Engineering a nanobody against a WYL domain-containing protein

The target is a WYL domain-containing protein from Carnobacterium divergens, or possibly one domain of it: MQKQTKLGTDFEVEIKEQAKDLFYKENYPSMKLIETDKIIIKGSYQQHEEPFIANYLLRYGETILAIRPPALKKIVENRINELAKYYQNIQ

The starting nanobody, numbered sequentially along its chain, is: EVQLVESGGGLVQPGGSLRLSCAASGGTSGYNIMGWFRQAPGKEREFVAAIITDTGITAYADSVKGRFTISADNSKNTAYLQMNSLKPEDTAVYYCAKGDIGQYYDWGQGTLVTVSS

Structure prediction before any mutation:
Amino acid sequence: MQKQTKLGTDFEVEIKEQAKDLFYKENYPSMKLIETDKIIIKGSYQQHEEPFIANYLLRYGETILAIRPPALKKIVENRINELAKYYQNIQ
Amino acid sequence: EVQLVESGGGLVQPGGSLRLSCAASGGTSGYNIMGWFRQAPGKEREFVAAIITDTGITAYADSVKGRFTISADNSKNTAYLQMNSLKPEDTAVYYCAKGDIGQYYDWGQGTLVTVSS
């Protein structure tokens, strides 16, 4: 079964040095780590995968320095807010 | 190496239910996402539902939200699609797929679901 041109969103996430091990332990095949003067995860996700990419990025915590595009950053922010509300109501 | 086999398709009346299964054989190669897509005659294949098997996070197409439920049983390497309140518009060949964020690598051959009086 062949797929036409992928309809997806390219993204970049800049991370701190200490987070390199997180990437090498768990990543998706569509992602790669680029090291120059910055450490950047490059990858892509499809339209329906927003919950998946947000969940993946949450594991990085405060080691994330930048998220592009802004729409992806907003998705991550929304997931954080949802989790905060959830934890406010657990026993 | 990994083969995906769909089952559970058939003919059902509007308002009825079906449960599709997608069994992976030969083990998994570490792919985290199982999904369902469908293709009606003369139309492009469209996304239906997907689940990240290690966390249980799900995603659904708007057209099936509230009616379909995806789940996974990791001990059996199987994903399920529970389809309730079926409509004629749900008639399609349903394909199981396995992959990761950004791409599905393995696809089943499909199972036909017909919703008709």

All structures and outcomes below are computed predictions rather than experimental measurements.

Round 1 changes the binder from I to L at position 52 and G to D at position 102. I52 rests on target F52, and the G102 backbone hydrogen-bonds to target E49. The pair is predicted to be harmless but no better, so the starting design remains the parent, the design on which new replacements are made. L52 keeps its contact, and D102 bonds to target S30 and Q46, gains perhaps offset by hydrogen bonds lost from binder I101 and Y104.

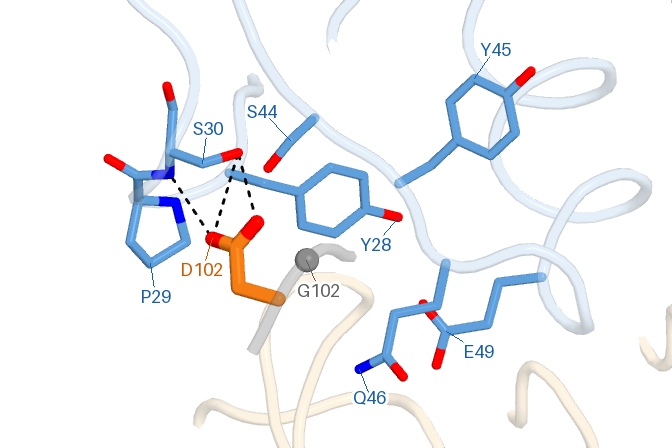
G to D at position 102, with the old residue gray, the new one orange and target residues, including S30, Q46 and E49, blue. Dashes in these pictures mark polar contacts in a single prediction; the text follows the consensus of the predictions, so the two can differ.

Round 2 alters the CDR3 loop with Q to R at position 103 and Y to A at position 104. Q103 grazes target Q46 and E49, while Y104 packs against and hydrogen-bonds to target H48. These replacements are predicted to be helpful and are carried forward. The nanobody shifts its pose: R103 lies against target T5, P29 and S30, and A104 touches target L7 and forms a backbone-to-backbone hydrogen bond with T5. Binder I33, F37 and A59 also gain contacts, suggesting a better fit across the interface.

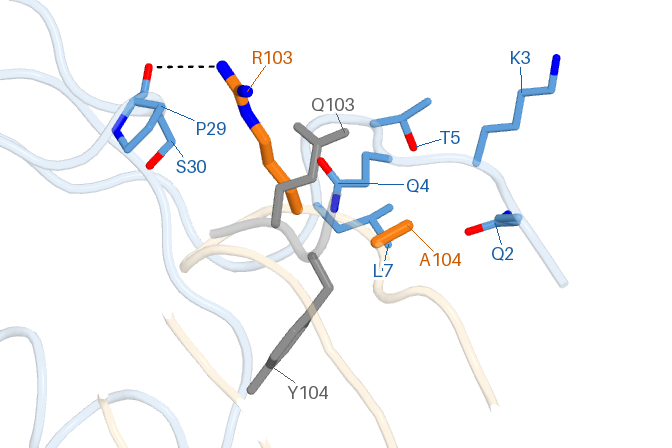
Q to R at position 103 and Y to A at position 104, near target T5, L7, P29 and S30.

Round 3 combines D to E at position 100, G to R at position 102 and D to V at position 106. D100 touches target P29, the G102 backbone now bonds to target L7, S44 and E49, and D106 has no lasting contact. The combination is predicted to be very harmful. No reliable binding arrangement emerges, possibly because arginine cannot fit where glycine approaches so closely.

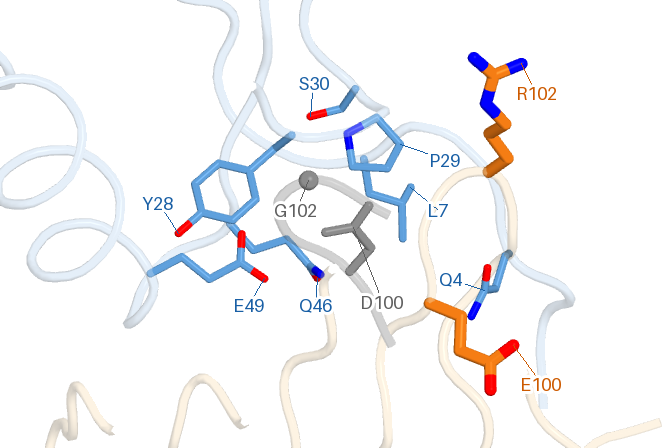
G to R at position 102 and D to E at position 100, overlaid on the parent's pose near target L7, P29 and E49.

Round 4 tries G to A at position 102 and A to V at position 104, whose backbones bond to those of target L7 and T5, respectively. Severe harm is predicted, and the nanobody cannot be placed with confidence. Both replacements add only modest bulk, which suggests little spare room around this loop.

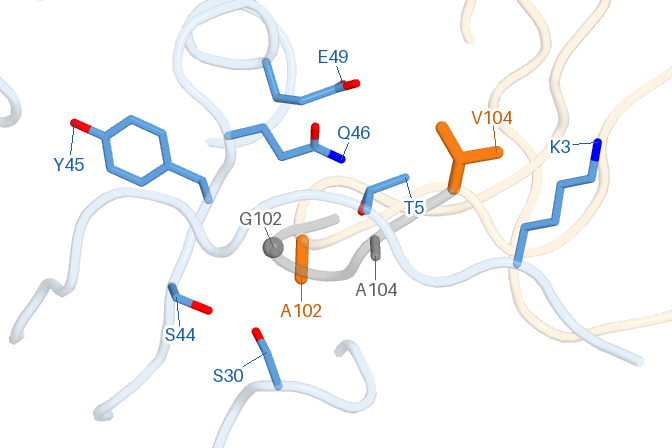
G to A at position 102 and A to V at position 104, near target T5, S44 and E49.

Round 5 makes D to N at position 100 and Y to D at position 105. D100 contacts target P29, while Y105 leans on target H48 and hydrogen-bonds to it and to E49. The prediction is strongly harmful, with no dependable pose. Aspartate may be repelled by target E49, although the charge lost at position 100 could also matter.

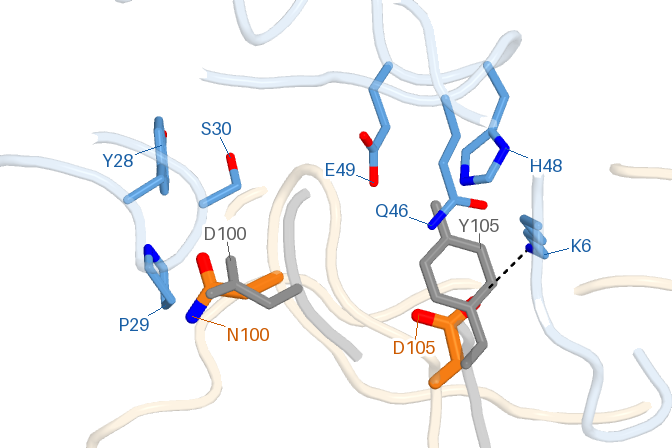
Y to D at position 105 and D to N at position 100, near target P29, H48 and E49.

Round 6 pairs I to L at position 57 with Y to K at position 105. I57 sits against target F52 and N55, and Y105 bridges target H48 and E49. The pair is predicted to be harmful. L57 keeps the same partners, while K105 forms a salt bridge with target E49 and a hydrogen bond to Q46. These apparently fail to compensate for losing the tyrosine's hold on target H48 and the bond from binder G102 to target L7.

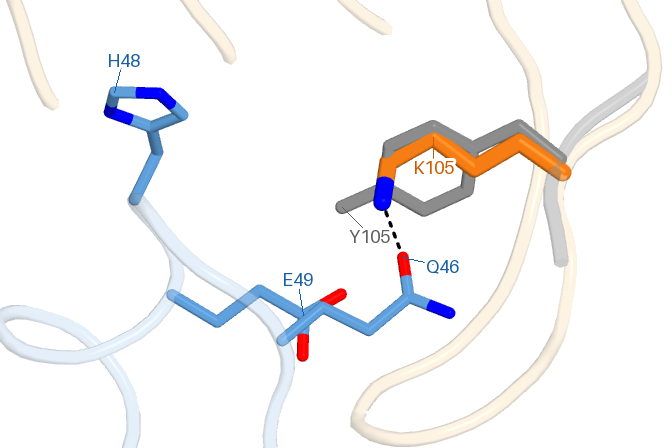
Y to K at position 105, beside target Q46, H48 and E49.

Round 7 takes the same residues, with the same contacts, from I to V at position 57 and Y to F at position 105. This is predicted to be very harmful and leaves the pose uncertain. Phenylalanine keeps the ring but lacks the hydrogen-bonding hydroxyl, a plausible cause, though the smaller valine may contribute.

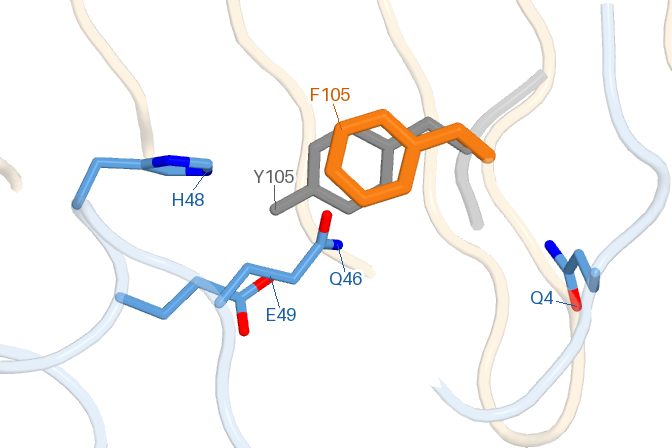
Y to F at position 105, overlaid on the parent's pose near target H48 and E49.

Round 8 introduces I to F at position 33 and G to Q at position 102. I33 touches target E49, one of the partners of the G102 backbone. The predicted harm is large, and no convincing complex forms. Either larger side chain could crowd this patch.

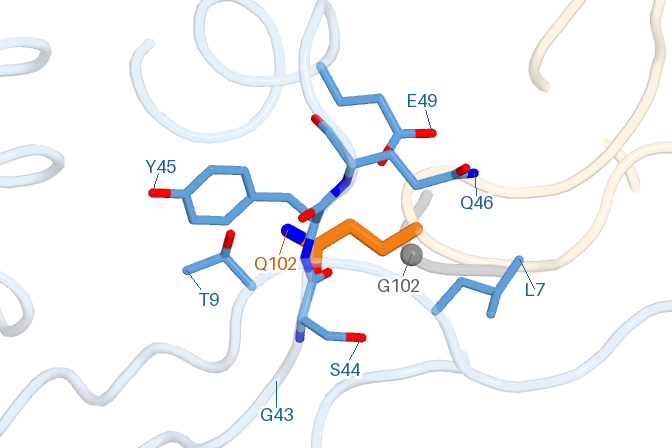
G to Q at position 102, overlaid on the parent's pose near target L7, S44 and E49.

Round 9 makes I to N at position 52 and I to L at position 101. I52 contacts target F52, and I101 nestles among target Y28, Y45, E49, F52 and I53. Predicted to be helpful, the pair joins the parent. N52 still touches target F52 and adds a hydrogen bond to target Y28, while L101 keeps those neighbors except F52. The new bond or leucine's shape may outweigh the contacts lost elsewhere.

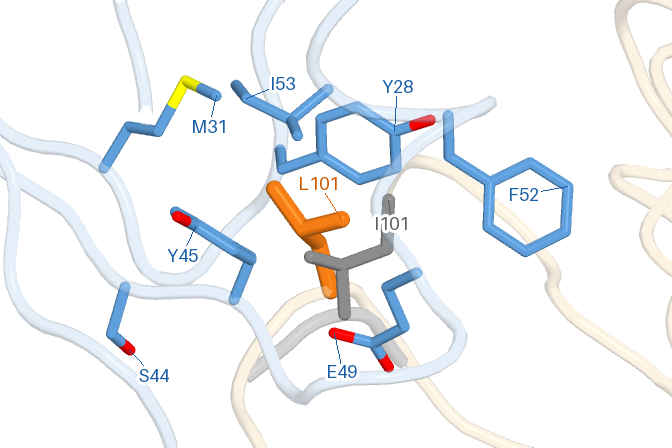
I to L at position 101, among target Y28, Y45, F52 and I53.

Round 10 changes only N to P at position 32, a CDR1 residue with no consistent target contact. The replacement is predicted to be very helpful and is kept. P32 packs against target Y28, and binder I33 gains contacts with target Y28 and E49. Proline probably offers a nonpolar surface to the aromatic ring while stiffening the loop.

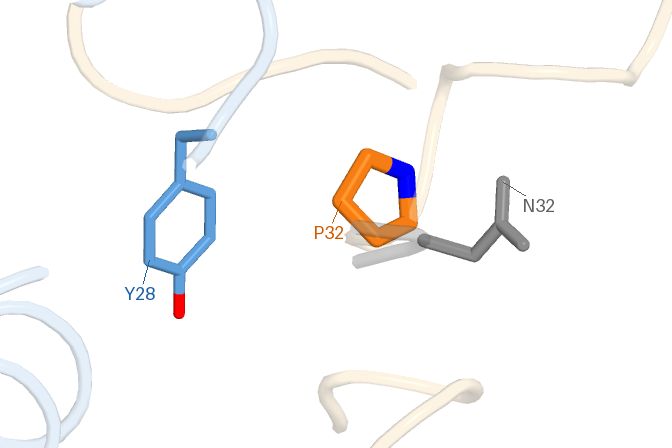
N to P at position 32, beside target Y28.

Round 11 tests G to L at position 30 and I to V at position 33. G30 only brushes target P29, whereas I33 now meets target Y28, E49 and F52. Together they are predicted to be very harmful, and the pose becomes unreliable. Valine may be too short to span these neighbors, or the loop may need glycine's flexibility.

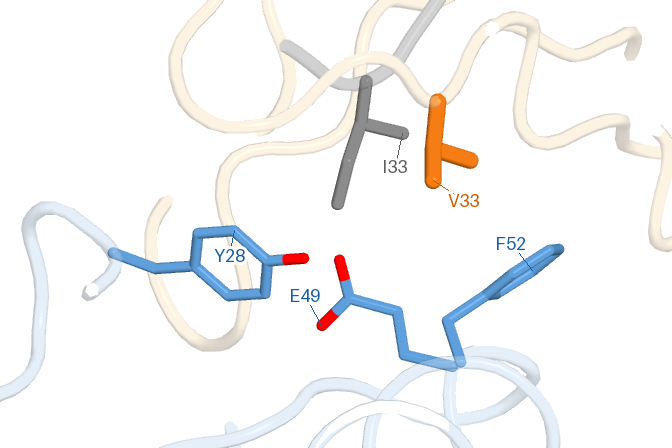
I to V at position 33, near target Y28, E49 and F52.

Round 12 brings Y to D at position 31 and I to N at position 57. Y31 scarcely reaches target Q4, and I57 lies on target F52 and N55. The computed effect is very harmful. The nanobody moves, D31 finds no stable partner, N57 retains only F52, and binder I33 and D100 lose contacts. Reduced nonpolar surface may be responsible.

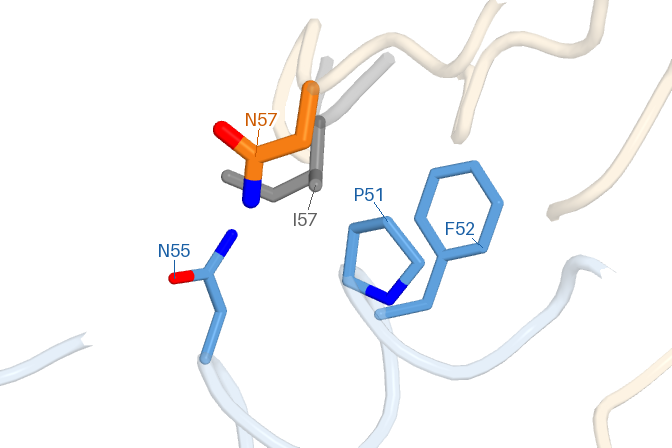
I to N at position 57, near target P51, F52 and N55.

Round 13 makes a single replacement, G to S at position 102, where the parent's backbone bonds to target L7, S44 and E49. It is predicted to be very harmful. Serine loses these bonds and merely skims the target, and binder L101 parts from target Y45. Since aspartate is tolerated in round 1, the need for glycine probably belongs to the pose adopted in round 2.

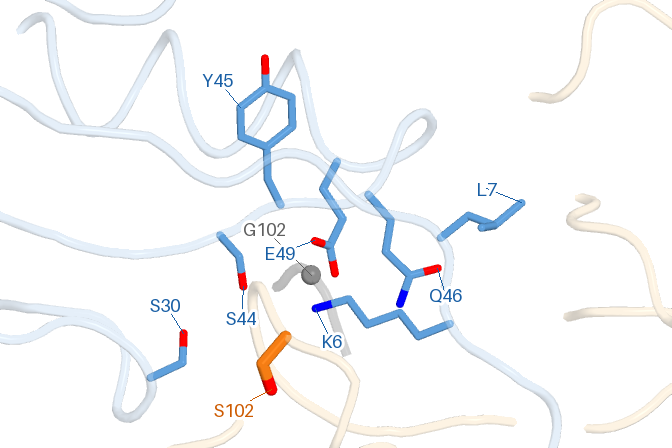
G to S at position 102, near target L7, S44 and E49.

Round 14 combines I to T at position 33 with Y to V at position 105. I33 contacts target Y28, E49 and F52, and Y105 bonds to target H48 and E49. Heavy harm is predicted, without a trustworthy pose. Threonine likely packs less well against aromatic rings, and valine's side chain cannot make tyrosine's hydrogen bonds.

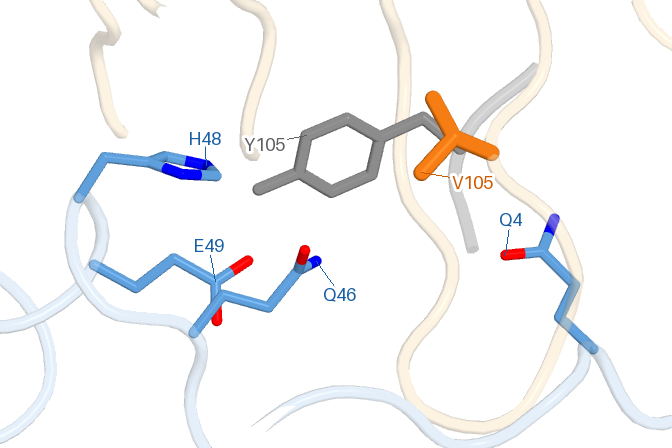
Y to V at position 105, overlaid on the parent's pose near target H48 and E49.

Round 15 alters CDR2 with I to L at position 51, D to N at position 54 and I to F at position 57. I51 grazes target F52, D54 has no regular partner, and I57 touches target F52 and N55. The set is predicted to be helpful and gives the new parent. L51 and N54 remain peripheral, while F57 covers target P51 as well as F52 and N55. Its broad ring is a likely contributor, though its effect is not isolated.

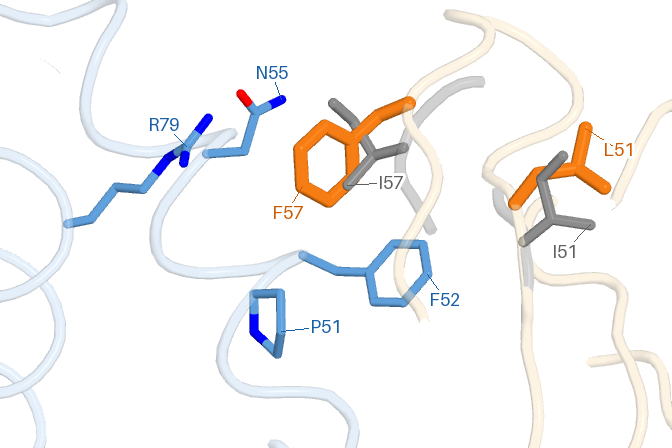
I to F at position 57 and I to L at position 51, near target P51, F52 and N55.

Round 16 makes P to R at position 32 and G to Y at position 102. P32 rests on target Y28 and P29, and G102 bonds to target L7, S44 and E49. The pair is predicted to be very harmful. R32 forms a salt bridge with target E26, and Y102 packs widely, including against target S30 and Y45. However, the pose shifts and the bonds to target L7 and S44 disappear, so the new contacts seem to displace more valuable ones.

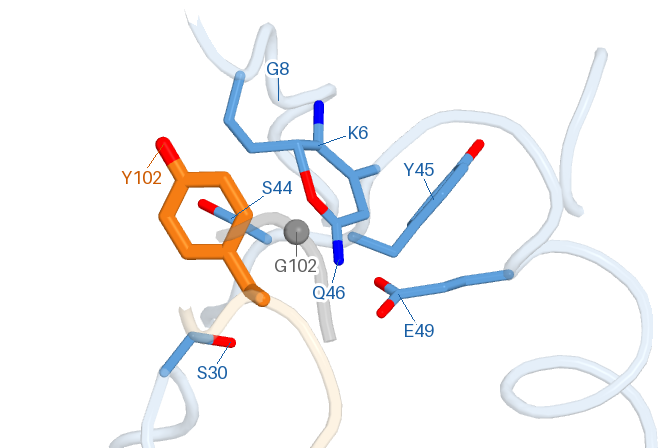
G to Y at position 102, near target G8, S30, S44 and Y45.

The best design is therefore that of round 15, which also carries the replacements of rounds 2, 9 and 10 and is predicted to be far better than the start: EVQLVESGGGLVQPGGSLRLSCAASGGTSGYPIMGWFRQAPGKEREFVAALNTNTGFTAYADSVKGRFTISADNSKNTAYLQMNSLKPEDTAVYYCAKGDLGRAYDWGQGTLVTVSS

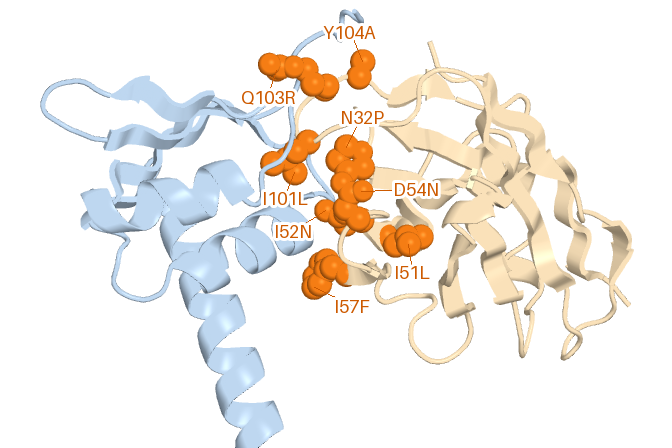
The final complex, with the target pale blue, the binder pale orange and side chains that differ from the start as orange spheres.

Against this target, the predictions favor a CDR3 that lies close enough to bond through its backbone. Binder G102 meets target L7, S44 and E49, a small A104 pairs with target T5, and a long R103 reaches target Q4, K6 and S44. Alongside them, D100 holds target S30, hydrophobic L101 sits among target Y28, Y45 and I53, and Y105 bonds to target E49. Around target Y28 and F52, the favored binder residues are nonpolar P32, I33 and F57, with N52 supplying a hydrogen bond, while framework F37 and F47 pack against target H48.

In this pose, the predictions argue most clearly against any side chain at position 102. They also discourage replacing binder I33, D100 or Y105, or putting a small polar residue at position 57, although that evidence comes only from combined replacements.